The starting design is a 121-residue nanobody against the divalent-cation tolerance protein CutA from Thiotrichaceae, and it sits across two target helices and an adjoining loop.

Target sequence: MNDTLLVVTTVPEQQIARNLAKAVLAENLAAYISIIPHAASIYKWQQDICETDEYLLLIKTQQSCYSRLQTFIRANRRYKRPNVIALPTTQGLPAYLGWIKESTQA

Starting nanobody: QVQLQESGGGLVQPGGSLRLSCAASGRIGSGDIVSWFRQAPGKEREFVATAIWGYNVTFYADSVQGRFTVSRDNAKNTVYLQMNSLKPEDTAVYYCAIDRLTSSGDEVEYWGQGTQVTVSS

Co-folded model of the target and the binder:
């Protein structure tokens, strides 16, 4: 079991996504962030089916950074109801997992 | 329980500057999200800027990027919004807010009562 997390969130605009990613990296709260455009997000909210185009962020970090990372995602308040989940990893290339750990120390 | 009081609003000419203050009763904790919002007559309240207490990071709305700067004074428990190169479209009531995550994971918001900024020749 390793401490590496894949954190998943979406934001509505490209510049919001880029600004969040850069701020997170500048504070060493993540090692690597992929921004994937054109995510169709479909969900229920207050009994309505909602559909939006968004940017999907895949954030590689470690467990000890998650709470602070979540704070940054919440602080990007253009997206009033931020969504974020973290997925634990079970395996990875040891050198890559090591690099993530070294790159994310607070 | 945190109470917020904005000050520093007023009438200013286009191109001018103002500095808003948001004084908090009680301590602003590390990780508290401190934000500025504004609401013009007949419009919805919109985001202006955000800072995270205890970190060197800020986010700005596109319409104010490069013109507005958030700063803080830890000793005075106060957040500032420096507004430069003001435009008539910046006319609004400006509010500060704190979004705090409790130990149980609940989000709690505290809002100030607002201060009027008017940009007019």
């Amino acid at each position: 079991m390793n401490d590496t997390l894949l954190v998943v969130t979406t934001v509505p605009e490209q510049q919001i996504a880029r600004n969040l990613a850069k701020a997170v990296l500048a504070e060493n709260l993540a090692a690597y962030i992929s921004i994937i455009p054109h995510a169709a997000s479909i969900y229920k909210w207050q009994q309505d089916i909602c559909e939006t185009d968004e940017y999907l962020l895949l954030i590689k970090t470690q467990q000890s950074c998650y709470s602070r990372l979540q704070t940054f995602i919440r602080a990007n308040r253009r997206y009033k109801r931020p969504n974020v989940i973290a997925l634990p990893t079970t395996q990875g290339l040891p050198a890559y997992l090591g690099w993530i750990k070294e790159s994310t120390q607070a | 329980q945190v109470q917020l009081q904005e000050s520093g609003g007023g009438l200013v000419q286009p191109g001018g500057s103002l500095r808003l203050s948001c004084a908090a009763s009680g301590r602003i904790g590390s990780g508290d999200i401190v934000s500025w919002f504004r609401q013009a007559p007949g419009k919805e309240r919109e985001f202006v800027a955000t800072a995270i207490w205890g970190y060197n990071v800020t986010f700005y709305a596109d319409s104010v990027q490069g013109r507005f700067t958030v700063s803080r004074d830890n000793a005075k428990n106060t957040v500032y919004l420096q507004m430069n190169s003001l435009k008539p479209e910046d006319t609004a009531v400006y509010y500060c807010a704190i979004d705090r995550l409790t130990s149980s994971g609940d989000e709690v918001e505290y809002w100030g009562q607002g201060t009027q900024v008017t940009v007019s020749s």

Numbering runs sequentially along each chain, without an antibody scheme. All the structures here are modeled, and every outcome is a prediction drawn from them rather than a measurement.

The binder's CDR2 (T50, I52, Y55, V57, F59) covers a largely nonpolar patch around target L20, A23, F72 and A75, while I33 in CDR1 lies against target T71, R74, A75 and R77. CDR3 brings D99, E107 and E109 to target R74 and R77, and framework F47 and D62 meet target R78. Each round applies swaps to the parent sequence, meaning the best design so far, and is judged against it.

Round 1 is S30D+G31D+R100K, which one would expect to bind more weakly than the parent sequence. These CDR1 and CDR3 positions are peripheral: D30 has no lasting contact, and D31 and K100 only graze the target. Elsewhere, I33 loses target T71, F47 loses target R77 and E107 stops packing on target R74, so the cost may be indirect.

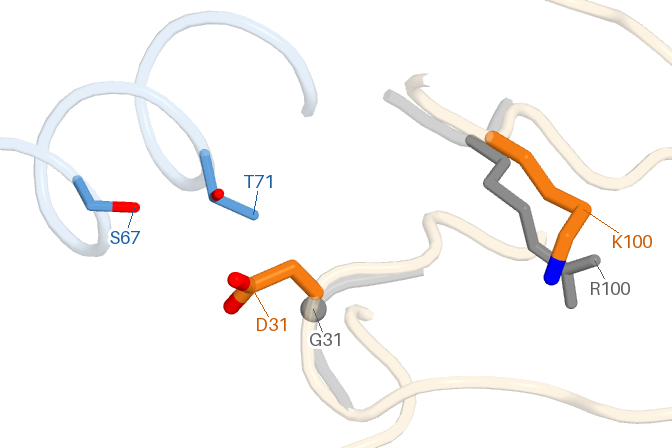
G31D and R100K near target S67 and T71, with old side chains in gray, new ones in orange and target residues in blue. The close-ups each come from a single predicted structure, whose polar contacts are dashed; the text goes by what most predictions agree on, which may be fewer bonds.

Round 2, S35R, is expected to leave binding about as is. The CDR1 serine only brushes target R77, whereas arginine hydrogen bonds to the backbone of target R74. However, D99 loses its salt bridge to target R77 and both F47 and F59 lose some packing, so gains and losses plausibly cancel.

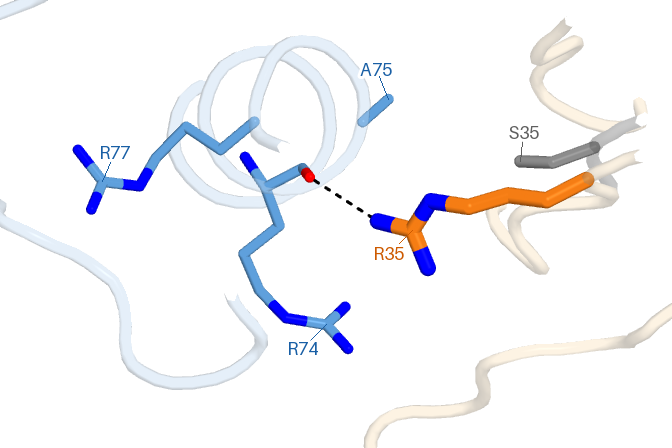
S35R with target R74, A75 and R77.

With T50Y+Y55S+L101E in round 3, the modeled binder appears to bind far less tightly. No reliable pose emerges, leaving only the old contacts to reason from. Tyrosine may be too large where T50 meets target A75, and the other swaps remove side chains that rest on target R68, F72 and R74.

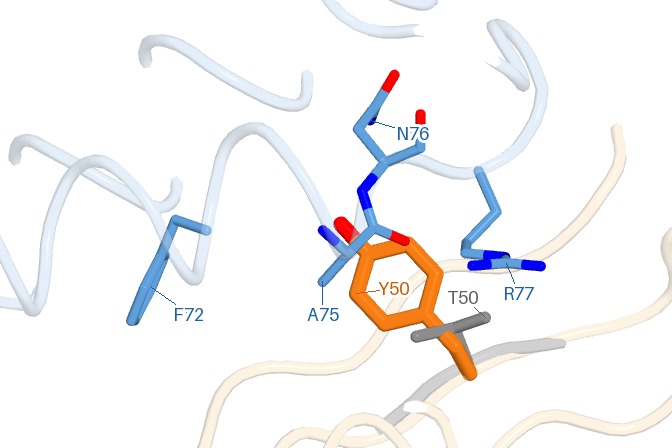
T50Y laid onto the parent's pose, with target F72, A75, N76 and R77.

Should the binder carry round 4's I52V+Y55K+D99N, its predicted affinity will fall sharply. The model cannot place it convincingly. Valine shortens a side chain lying on target T71, F72 and A75, lysine puts positive charge near target R68, and asparagine gives up salt bridges to target R74 and R77. Any of these could contribute.

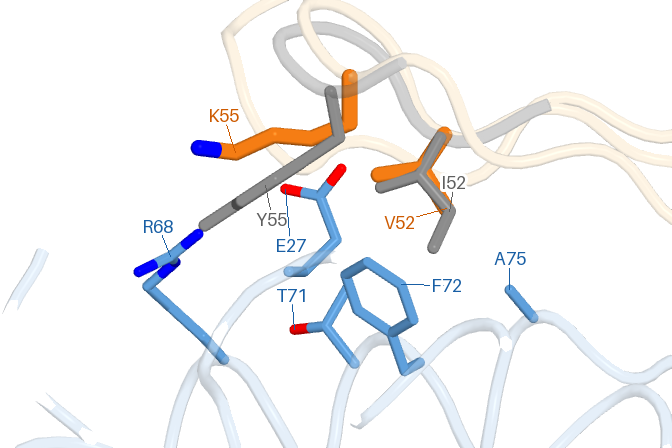
I52V and Y55K with target E27, R68, T71, F72 and A75.

In round 5, one would expect E107I to bind about as tightly as the parent sequence. Isoleucine drops the salt bridge to target R74 but still packs against it, while Y55 shifts from target R68 to E27. Arginine has a long aliphatic stem, and covering it seems as useful here as pairing with its charge.

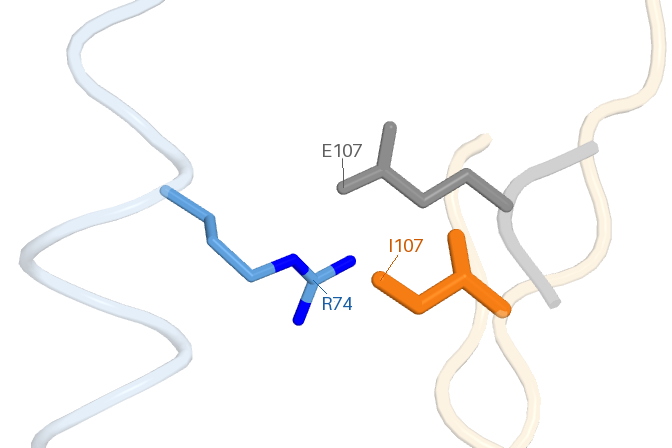
E107I beside target R74.

Round 6, V57I, is expected to weaken binding. Valine touches target A23 and F72, but isoleucine keeps only F72. Nearby, Y55 loses target F72 and F59 loses target L20, suggesting that even one extra carbon unsettles CDR2.

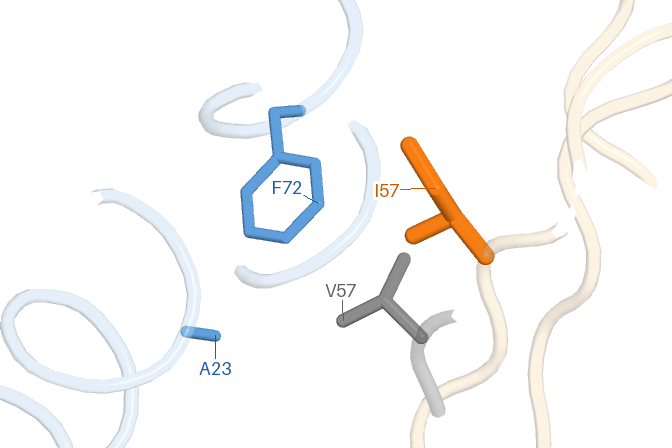
V57I with target A23 and F72.

With D99W+L101N+E109Q in round 7, the binder appears much weaker in the model and has no dependable pose. Two acids that pair with target arginines disappear together, as does the leucine resting on target R74. Lost charge pairing and tryptophan's bulk are both plausible causes.

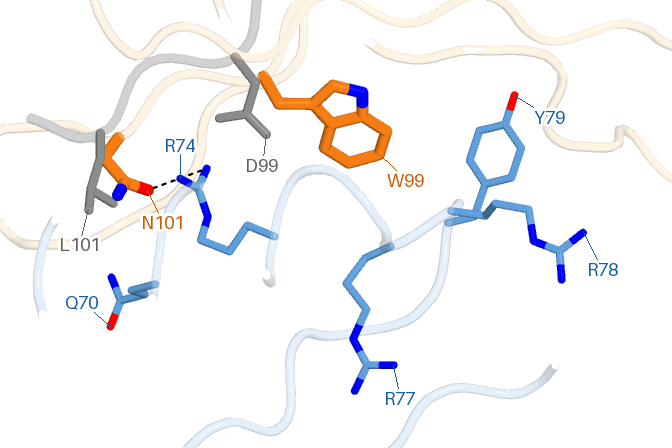
D99W and L101N with target Q70, R74, R77, R78 and Y79.

Give the binder G29L+G31D+V57P in round 8, and its predicted affinity drops steeply. Its placement is uncertain. The two CDR1 glycines have little or no target contact, though replacing them restricts the backbone. Proline may also distort CDR2 where valine meets target A23 and F72.

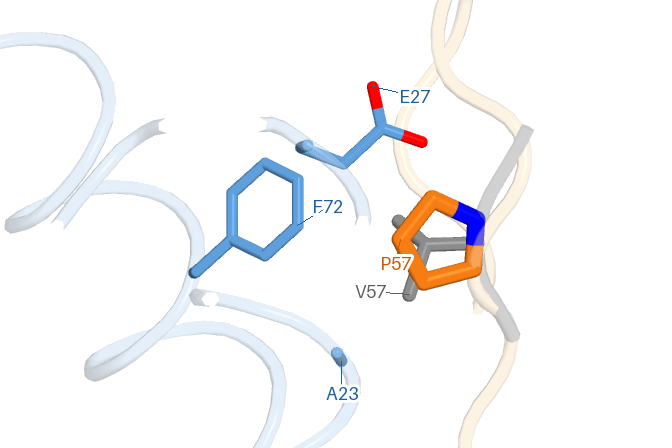
V57P with target A23, E27 and F72.

One would expect round 9's T50S+F59L+E109A to bind far more weakly. There is no trustworthy complex to inspect, but all three swaps shrink contact residues. T50 touches target A75, the F59 ring spans target L20, A23 and A75, and E109 pairs with target R77. Their effects cannot be separated.

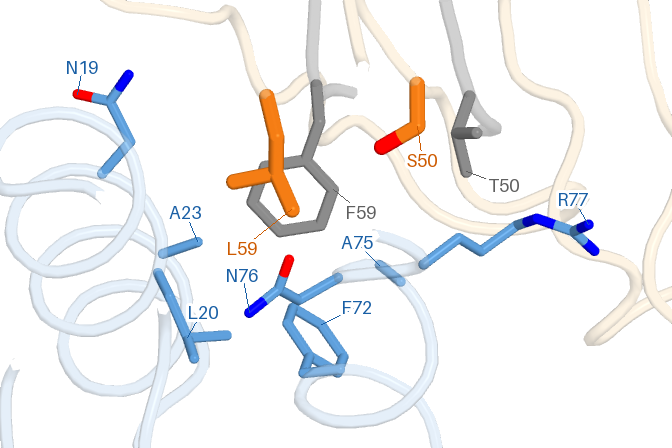
F59L and T50S with target N19, L20, A23, F72, A75, N76 and R77.

Round 10, I33M+D99N+L101Y, is expected to weaken binding greatly, and the pose is unresolved. A flexible methionine may fit less well than the branched I33, which lies against target T71, R74, A75 and R77. Meanwhile, position 99 loses its charge and position 101 grows beside target R74.

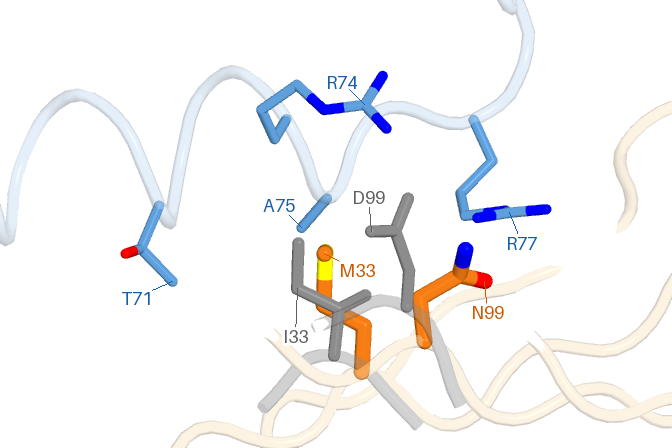
I33M and D99N with target T71, R74, A75 and R77.

With T50M alone in round 11, modeled binding appears far weaker. No clear pose forms, but this time one swap is responsible. Threonine sits against target A75, and the likely reading is that a long side chain has no room there, which also fits the tyrosine in round 3.

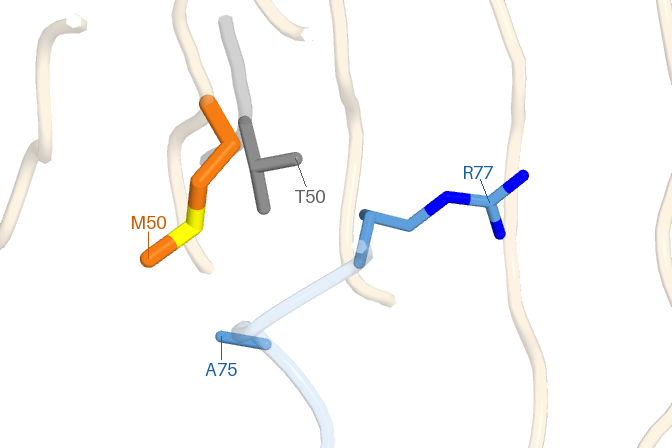
T50M with target A75 and R77.

Should the binder take S35G+I52Y+Y55R in round 12, its predicted affinity will fall a long way. The model finds no settled arrangement. Tyrosine could crowd I52's place on target T71, F72 and A75, arginine could repel target R68, and glycine removes a light contact with target R77.

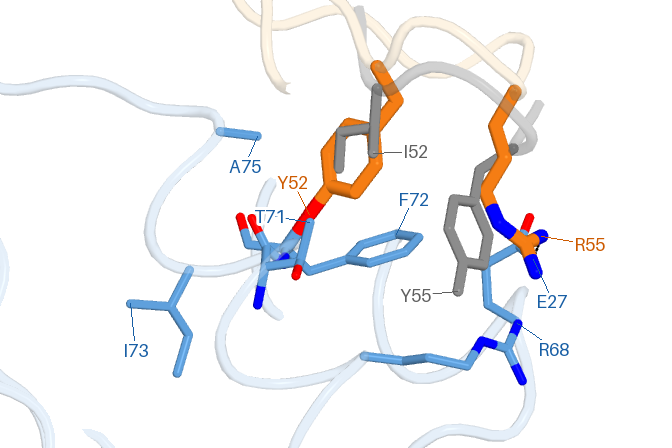
I52Y and Y55R with target E27, R68, T71, F72, I73 and A75.

For round 13, one would expect Y55F+N56M+D99N to bind much more weakly. Without a credible pose, the cause stays open. Phenylalanine keeps the ring that meets target R68 and F72, but methionine replaces a polar group near target E27, and the salt bridges from position 99 are again forfeited.

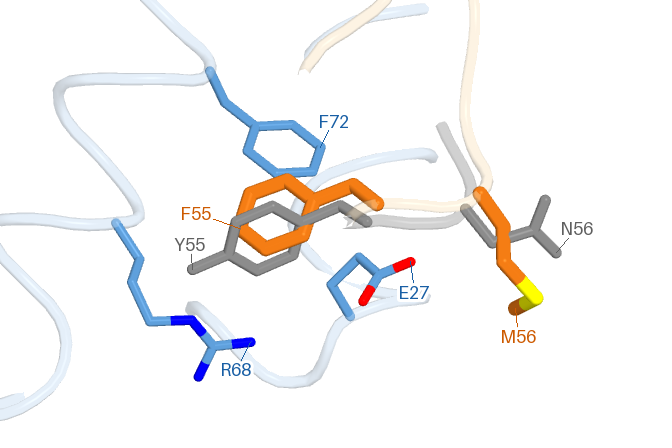
Y55F and N56M with target E27, R68 and F72.

Round 14, D99E+R100K+L101F, is expected to weaken binding severely. These CDR3 swaps beside target R74 all preserve charge, yet no reliable pose results. The longer acid or the bulkier ring may fit poorly, though the contacts do not settle it.

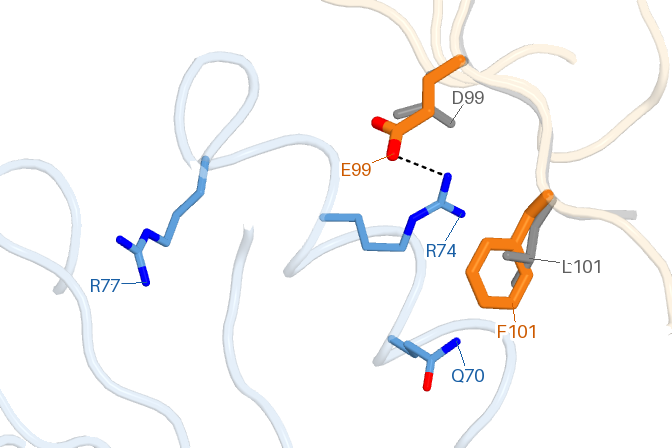
D99E and L101F with target Q70, R74 and R77.

With G31D+V57G+R100K in round 15, the modeled binder appears to bind more tightly, and this becomes the parent sequence. D31 now hydrogen bonds to target T71 and, through its backbone, to target R74. D99 also gains a backbone hydrogen bond to that arginine. K100 still only grazes it, G57 keeps little contact with target F72, and Y55 moves from target F72 to T71.

Round 1 shares two of these swaps, so the difference lies in adding V57G, omitting S30D, or both. Less bulk at position 57 may let the binder settle differently.

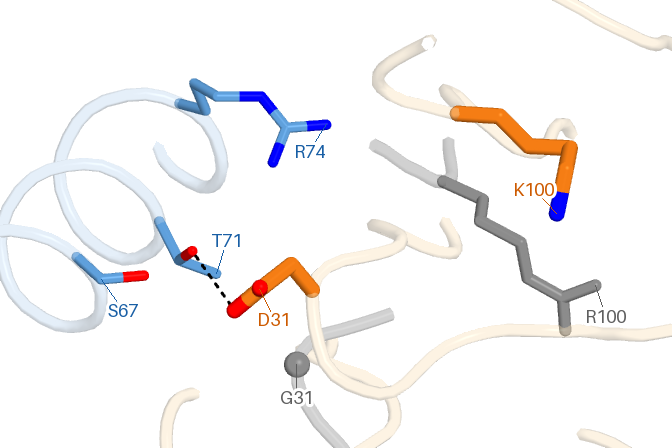
G31D and R100K with target S67, T71 and R74.

Should this parent sequence carry L101Y in round 16, its predicted affinity will fall. Leucine now only brushes target Q70 and R74, whereas tyrosine packs against R74. The added contact does not explain the loss, and it shows that touching more of the target need not improve a design.

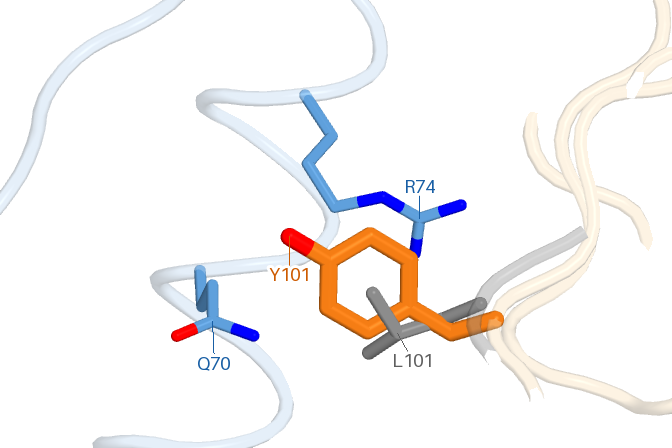
L101Y with target Q70 and R74.

In round 17, one would expect Y55D to bind more tightly, so it is carried forward. Tyrosine packs on target R68 and T71, whereas aspartate forms a salt bridge with R68 and touches target F72. Next door, N56 gains a hydrogen bond and packing with target E27, and D99 regains a salt bridge to target R74. Together these apparently outweigh D55's proximity to the acidic E27 and the loss of D31's hydrogen bond to target T71.

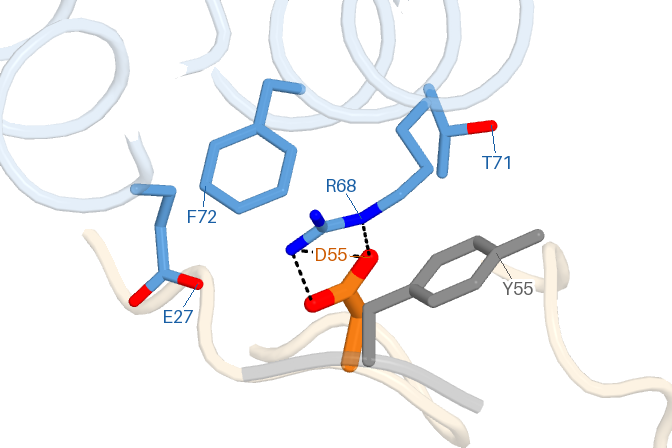
Y55D with target E27, R68, T71 and F72.

Round 18, the reversion G57V, is expected to weaken binding drastically. Valine packs on target E27 and F72, but N56 loses its hydrogen bond and packing with E27, and D31 loses packing on target T71. This single swap shows that glycine matters in this background, probably by leaving room for N56 or allowing the loop shape it needs.

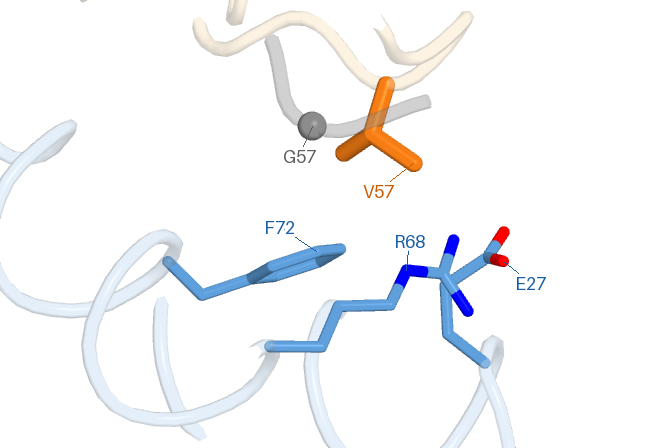
G57V with target E27, R68 and F72.

With T50S+A97N+D99L in round 19, the modeled binder appears to bind more tightly, and all three swaps are kept. S50 hydrogen bonds to the backbone of target A75, where threonine only packed. N97 adds a hydrogen bond to target R77 from a previously idle position. L99 gives up aspartate's bonds to target R74 and packs on R77, while F59 gains target F72.

No one swap can take the credit. Still, T50S also appears in round 9, and position 99 changes in several losing rounds, so losing in combination does not rule out a swap or a position.

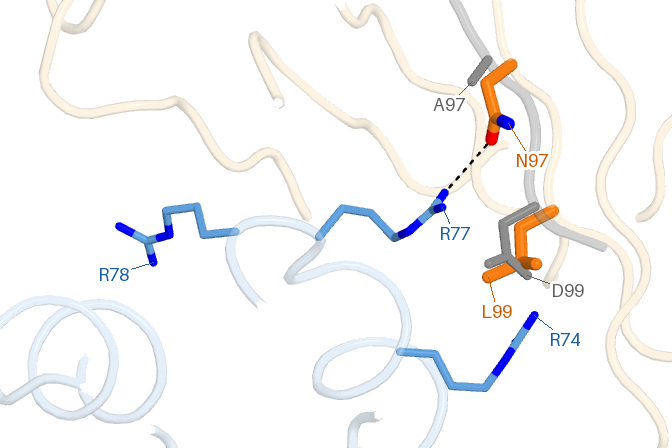
D99L and A97N with target R74, R77 and R78.

The best design overall is G31D+T50S+Y55D+V57G+A97N+D99L+R100K, with a confidently modeled interface and predicted binding far better than the start's.

Final nanobody: QVQLQESGGGLVQPGGSLRLSCAASGRIGSDDIVSWFRQAPGKEREFVASAIWGDNGTFYADSVQGRFTVSRDNAKNTVYLQMNSLKPEDTAVYYCNILKLTSSGDEVEYWGQGTQVTVSS

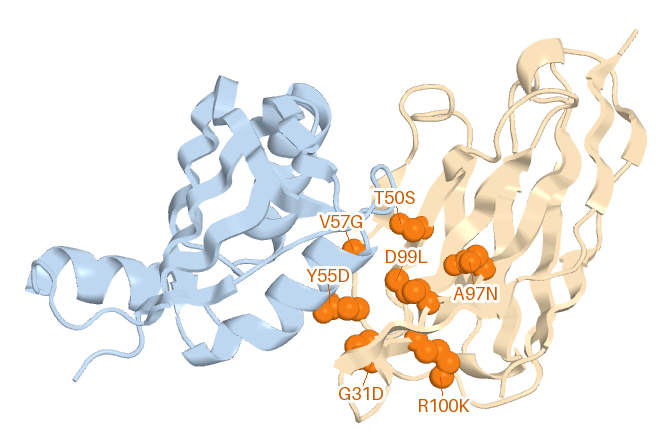
The whole final complex, with the target in pale blue, the binder in pale orange and side chains that differ from the start as orange spheres.

So what does CutA want? The predictions favor hydrophobic cover over target L20, A23, F72 and A75, supplied by binder I33, I52 and F59. Around that patch, they favor a small hydroxyl side chain at binder position 50, an acid at 55 facing target R68, and glycine at 57, with N56 hydrogen bonding to target E27.

The target's arginines suit a mix of packing and polar partners. Target R77 is surrounded by binder I33, F37, F47 and L99, with hydrogen bonds from S35 and N97 and a salt bridge from E109. Target R74 meets the backbone of binder D31 and the side chain at 107, where glutamate and isoleucine serve about equally.

The predictions argue against a long side chain at binder position 50, a branched one at 57 and tyrosine at 101. Positive charge at 55 and swaps at 33, 52 or 59 also look risky, though that evidence comes only from combinations.